# Substitutions in a minibinder against an archaeal PUA-like domain protein

The target was the rRNA small subunit methyltransferase F RNA-binding PUA-like domain-containing protein from a Candidatus Aenigmatarchaeota archaeon.

Target sequence: MQVEEVGKERIEEIEKLIEKNYGCRIDLSVYRIFINKKGKIYLFNKVGLKNSLIRRASYIGLYFGKIKKNEKIQLSTEGSQIVGKSATKNIAILDEENLKRYMEGLTCFWKELINCEENNFVLIKNKNDYYGSGILRKNFIESLTPKGRRIMSEMKKI

Starting binder: MKEEIYFAIEDSSKKDEEKLKKAIEKLLEISDDAIKVIGIKKGDTVNFTIKTKDGVFDYKVNLN

Predicted complex (target, then binder):
Amino acid sequence: MQVEEVGKERIEEIEKLIEKNYGCRIDLSVYRIFINKKGKIYLFNKVGLKNSLIRRASYIGLYFGKIKKNEKIQLSTEGSQIVGKSATKNIAILDEENLKRYMEGLTCFWKELINCEENNFVLIKNKNDYYGSGILRKNFIESLTPKGRRIMSEMKKI
Amino acid sequence: MKEEIYFAIEDSSKKDEEKLKKAIEKLLEISDDAIKVIGIKKGDTVNFTIKTKDGVFDYKVNLN
């Protein structure tokens, strides 16, 4: 699937989506940014060529998140780590048992919610770390990772 | 003009730098007019977007 580089105007729109959904201002203009037709956002930084994964790579990047309908944005694991440091909204704190359930793709339950909106994306937090996104339902959190493919959390042994 | 190469890993699958290096080198040999090459690795598959003066092309490589 093709990716297209986005300019300043589109970057500012993404920053506004982050502010609307997660309550923080993140300066994304420091990145080279590409988006595909599905709305997946990739952030790239220029790195020294000898430090790149590929000898000829000029930029190394990560999957940041996906633009959704109704002015929502779903963040990846890496995106949640970037945004979560400053986020003030839509944060769900999980205990260790429910973090394991989240990483396994199972329905999980929060320990605490911070300024969350029902039926919106929430950032999954445990202790000082972020693990990606879920959907907040009335009485549970829907894990957004593929079911049955996450048997163990790579983050921690409990 | 020297092409720009962008590379990102979307999931946490094990890196295979040697196979990836060979795939990129082969791609650049058959695509000598590339201005930008954007590779997105997901699992063992790399999806390339190749931008040239004449258009934008897709190329998919399996690293298995």

Every structure and every judgment about binding here came from computation, not from experiment.

## F7V and E10M

Both substitutions fell in the binder's first strand. Phe7 had rested against the target's Leu53 and Ile54 and made backbone hydrogen bonds to Tyr59 and Gly61. The binder's Glu10 had formed a salt bridge with target Lys40, hydrogen-bonded to Tyr42 and leaned on Tyr63.

The variant ranked far lower than the starting design and could not be placed reliably on the target. Valine has less reach than phenylalanine, and methionine cannot form a salt bridge, so either loss may have mattered.

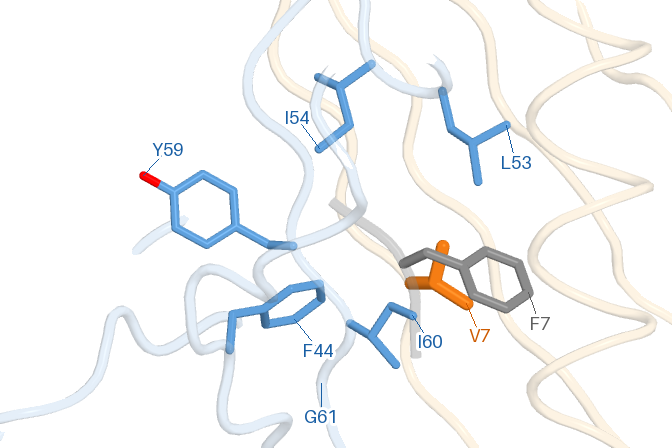
F7V near target Leu53, Ile54 and Tyr59, with the old side chain gray, the new one orange and target residues blue. Each close-up shows one of several predicted models, with close polar atoms joined by dashes; the discussion ignores those that don't recur across predictions.

## K36M and D58N

Lys36, in the binder's second strand, had paired with target Glu5 but also lay near the positive Arg32. Asp58, in the fourth strand, had touched target Gln2.

This pair was predicted to bind better and became the working design. Met36 settled against target Phe34, and Asn58 hydrogen-bonded to the backbone of Gln2. The binder's Asp11 picked up target Pro146, while Phe7 and Glu17 let go of Leu53, and Thr49 lost its packing against Gln2. Trading a partly repelled charge for hydrophobic contact plausibly helped, though the new hydrogen bond could have contributed too.

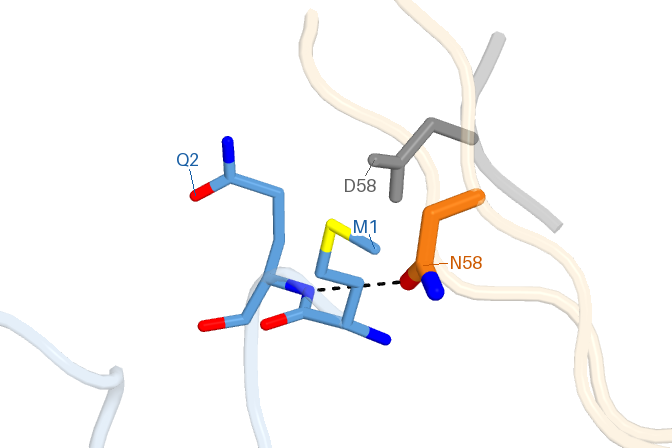
D58N beside target Met1 and Gln2.

## A8D and I38M

Ala8, in the binder's first strand, had fitted against target Phe44 and Gly61. Ile38, in the second, had covered target Val3 and Phe34.

By the score, the variant was far inferior. The binder adopted another pose, with Asp8 only grazing target Ser58 and Met38 grazing Tyr59. A carboxylate was probably hard to bury where a methyl group had met an aromatic ring, although I38M may have shared the blame.

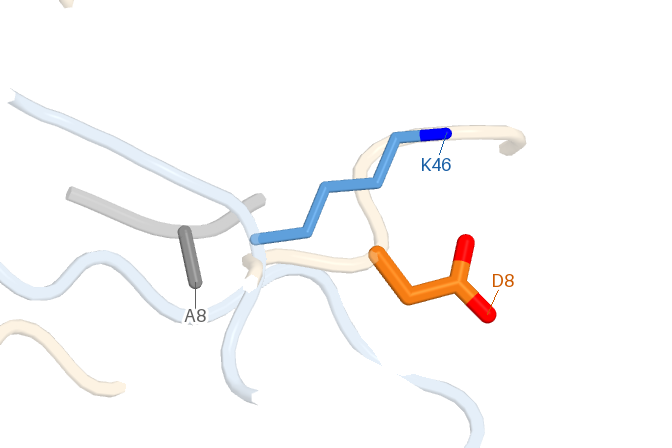
A8D with target Lys46, the earlier binder superposed on the variant's pose.

## Y6F and D11I

The binder's Tyr6 had lain among target Arg32, Phe34, Phe44 and Tyr59, with a hydrogen bond to Arg32. Asp11, in the loop after the first strand, had touched target Pro146.

The model made this variant much less likely to bind and gave it no dependable pose. One substitution removed a hydroxyl and the other put a branched hydrophobe into a polar loop; this variant alone could not separate the two.

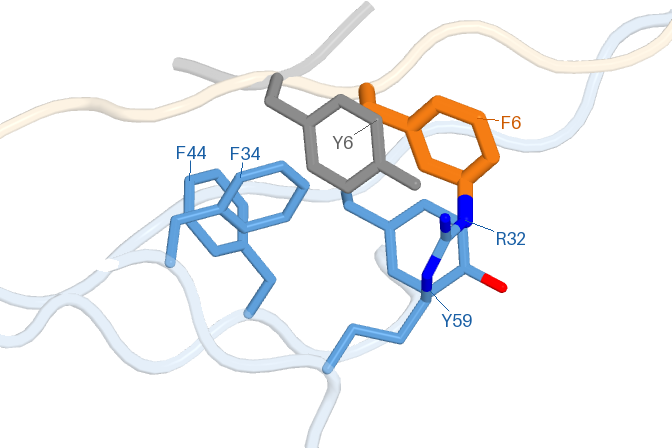
Y6F among target Arg32, Phe34, Phe44 and Tyr59.

## E4I and F7L

Glu4, early in the binder's first strand, had made a salt bridge to target Arg32. Phe7 had been pairing through its backbone with target Tyr59 and Gly61.

Predicted binding was far worse, and no convincing complex emerged. Leucine can make the same backbone bonds, so the lost charge pair or the changed side-chain shape at position 7 seemed the likelier cause.

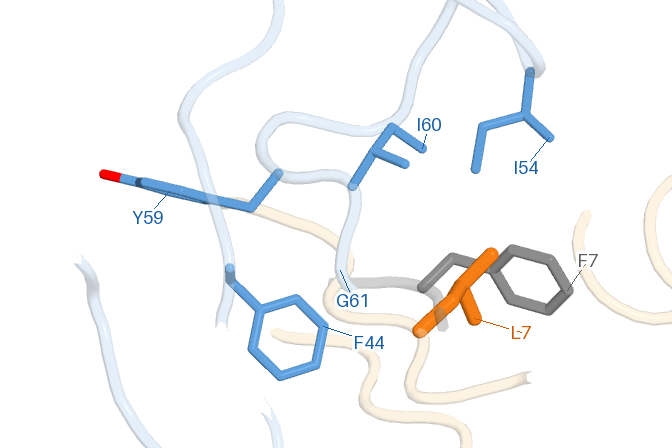
F7L near target Ile54, Tyr59 and Gly61, superposed on the working design's pose.

## E10P and N47D

The binder's Glu10 had engaged target Lys40, Tyr42 and Tyr63, whereas Asn47, in the third strand, had no lasting contact with the target.

The variant ranked far below the working design, with its placement unresolved. Proline gives up both the charge and the backbone NH, which made E10P the natural suspect, though N47D was never tested alone.

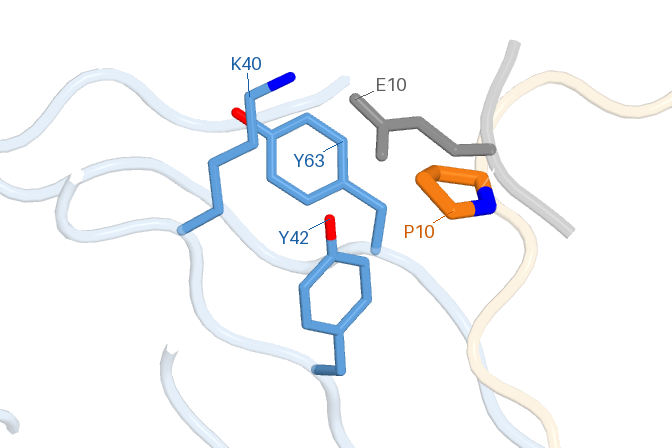
E10P near target Lys40, Tyr42 and Tyr63, superposed on the working design's pose.

## E4A and E10R

These substitutions replaced the binder glutamates that had paired with target Arg32 and Lys40, respectively.

The result was far inferior by the score and lacked a trustworthy pose. Both salt bridges had become impossible, and in the earlier arrangement Arg10 would have brought a positive charge toward Lys40. Acidic partners for these basic target residues appeared to matter.

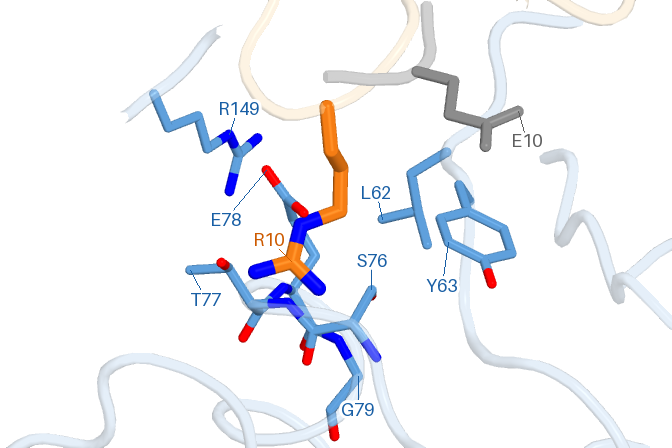
E10R near target Tyr63, Glu78 and Arg149, superposed on the working design's pose.

## L27G and L28P

In the binder's helix, Leu27 had made no persistent target contact, and Leu28 had lain against target Arg56.

The variant was predicted to bind much worse, and the model could not dock it with confidence. Glycine and proline both destabilize helices, so together they may have damaged the fold as well as the contact.

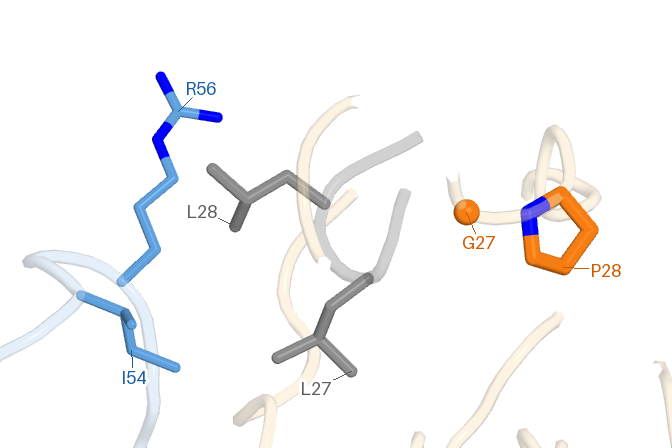
L27G and L28P near target Ile54 and Arg56, superposed on the working design's pose.

## F7I and I40L

The binder's Phe7 had supplied backbone bonds to target Tyr59 and Gly61, and Ile40, in the second strand, had rested on target Tyr42.

This variant ranked lower. Ile7 kept the backbone bonds and touched Ile54 and Ala57, but the pose shifted and Leu40 merely brushed Lys40. The binder's Glu4 and Ile5 gained contacts around target Ser58, while Ile38 lost Val3 and Phe34. The gains along the first strand apparently did not repay the packing lost along the second.

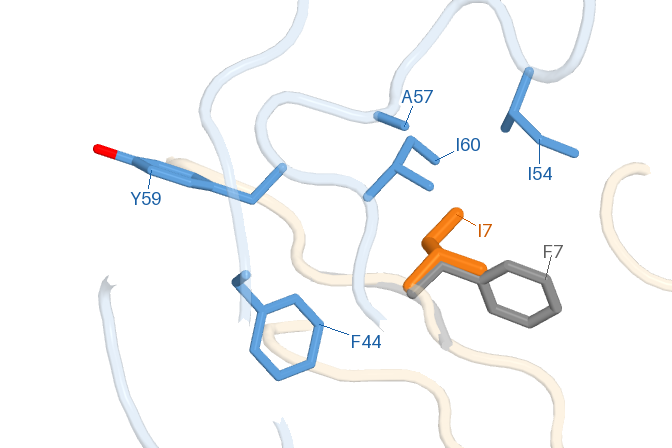
F7I near target Ile54, Ala57 and Tyr59.

## K26L and S31A

Lys26 and Ser31 both sat in the binder's helix, and neither had held a steady contact with the target.

By the model, the variant was more likely to bind, and it became the working design. Neither new residue gripped the target, so contacts did not explain the gain. Alanine favors a helix more than serine does, and a steadier helix was one possibility.

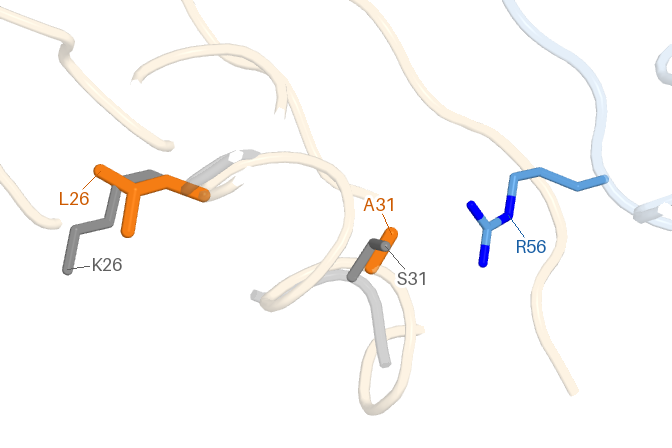
K26L and S31A, shown with target Arg56.

## Y6F and I9V

Y6F again removed the hydroxyl from the binder ring that had hydrogen-bonded to target Arg32. It came this time with a change at Ile9, which had only skimmed target Gly61 and Tyr63.

The variant was superior by the score, and both substitutions were carried forward. Phe6 kept the packing against Arg32, Phe34, Phe44 and Tyr59, and Val9 remained marginal. The hydrogen bond therefore looked dispensable, which pointed to D11I as the likelier problem in the earlier pairing, although the background had since changed.

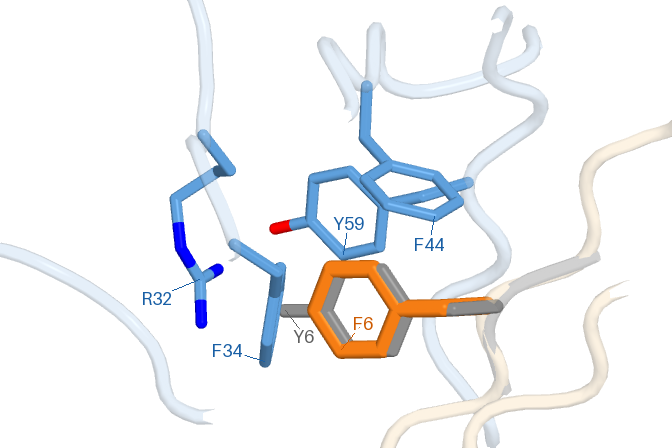
Y6F with target Arg32, Phe34, Phe44 and Tyr59.

## A31Y and K42I

The binder's Ala31 had been just within reach of target Arg56. Lys42, in the second strand, had sat near the like charge of target Lys40.

The variant ranked much lower. Neither new side chain found a steady partner, and the binder's Asp32 lost its salt bridge to Arg56. The bulky tyrosine may have disturbed that neighboring pair; relieving the repulsion at position 42 was not enough to compensate.

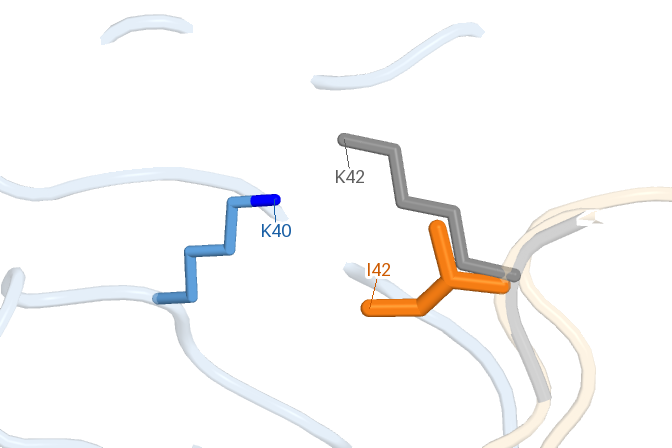
K42I near target Lys40.

## F6I and N58Y

The binder's Phe6 had occupied the patch formed by target Arg32, Phe34, Phe44 and Tyr59, and Asn58 had been resting against target Gln2.

Binding was predicted to be far worse, with no settled pose. Isoleucine lacks the flat face that probably suited this aromatic patch, though the larger Tyr58 could also have interfered.

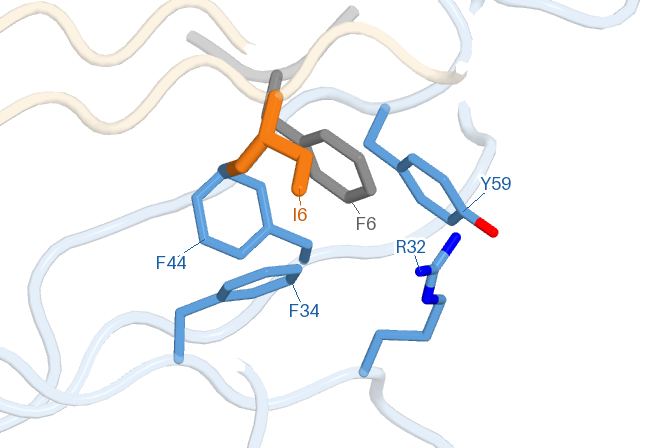
F6I among target Arg32, Phe34, Phe44 and Tyr59.

## E4V and F6I

Here F6I was combined with replacement of the binder's Glu4, the salt-bridge partner of target Arg32, against which Phe6 had also packed.

The variant was far less likely to bind, by the model, and its position stayed uncertain. Every variant lacking Glu4 or an aromatic ring at position 6 had fared badly, though always with a second substitution present.

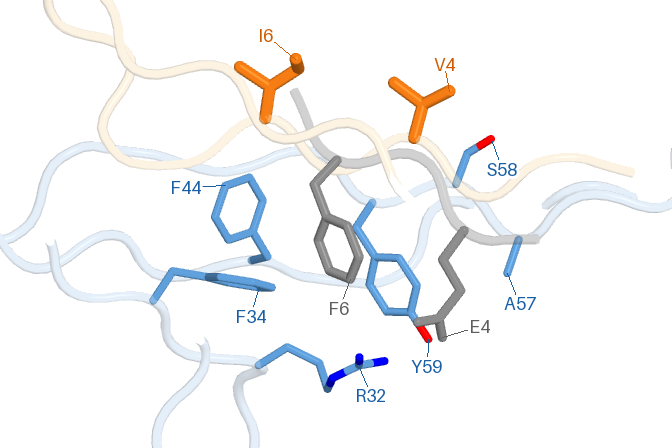
E4V and F6I near target Arg32, Phe34, Phe44 and Tyr59, superposed on the working design's pose.

## M1E and S12E

The binder's terminal Met1 had no regular target contact. Ser12, in the loop after the first strand, had made a backbone hydrogen bond with target Arg149.

The pair ranked higher and became the working design. Glu1 stayed free and Glu12 hardly reached Arg149, but the binder's Ser13 now packed against that arginine and hydrogen-bonded to the backbone of Gly148. Asp11 also came near the like charge of target Glu78. A better-seated loop, or added negative charge facing a basic target, may have been responsible.

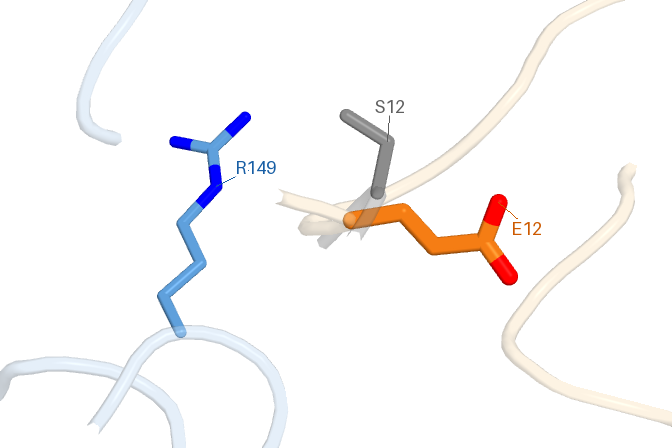
S12E beside target Arg149.

## D11Q and I38F

The binder's Asp11 had touched target Tyr63 and Pro146, close to Glu78, and Ile38 had packed against target Val3 and Phe34.

The score judged this variant far inferior. Phe38 kept those partners and added Phe44, and the binder's Leu20 reached target Leu53. However, Gln11 moved to Gly148, Ser13 lost Gly148 and Arg149, and Leu28 lost Ile54. The extra aromatic packing seemingly could not offset the rearranged loop, and either substitution might have caused the disturbance.

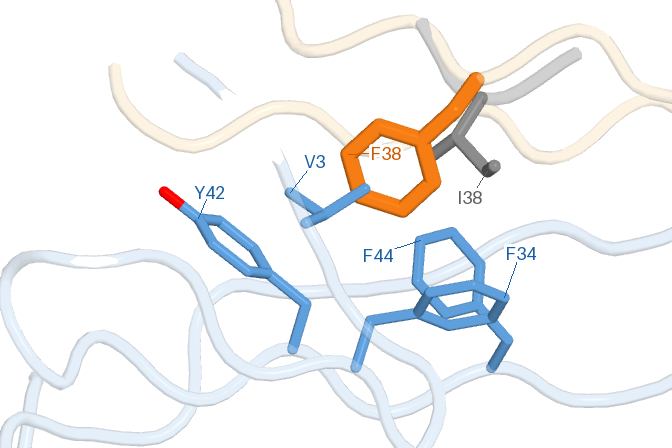
I38F among target Val3, Phe34, Tyr42 and Phe44.

## The final design

The best design carried M1E, Y6F, I9V, S12E, K26L, S31A, K36M and D58N. It ranked far above the start, and its interface was modelled with confidence.

Final binder: EKEEIFFAVEDESKKDEEKLKKAIELLLEIADDAIMVIGIKKGDTVNFTIKTKDGVFNYKVNLN

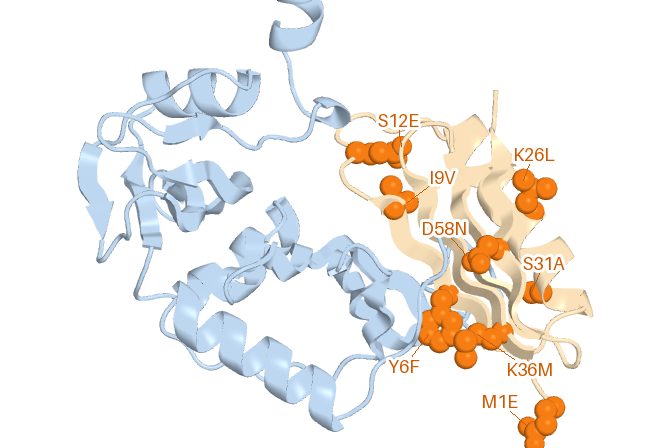
The final complex, with the target pale blue, the binder pale orange and side chains that differ from the start as orange spheres.

## What the predictions favored

The predictions favored a first binder strand paired, through the backbones of Ile5 and Phe7, with target Tyr59 and Gly61. Its preferred side chains were an aromatic ring at position 6 against target Phe34, Phe44 and Tyr59, phenylalanine at 7 against Ile54, and a small alanine at 8. Acidic binder residues met the surrounding basic ones: Glu4 with Arg32, Glu10 with Lys40, and Glu3 and Asp32 with Arg56.

Around that strand, the favored arrangement put the binder's Met36, Ile38 and Ile40 over target Phe34, Val3 and Tyr42, and its helical Ile24 and Leu28 against Ile54. Asp11 and Ser13 seated the loop near target Pro146 and Arg149.

The changes to avoid, by these predictions, were removing Glu4 or Glu10, losing the ring at 6 or 7, charging position 8, replacing Asp11, adding bulk at 31 or 38, and putting glycine and proline into the helix. Because substitutions always came in pairs, each of these remained an inference.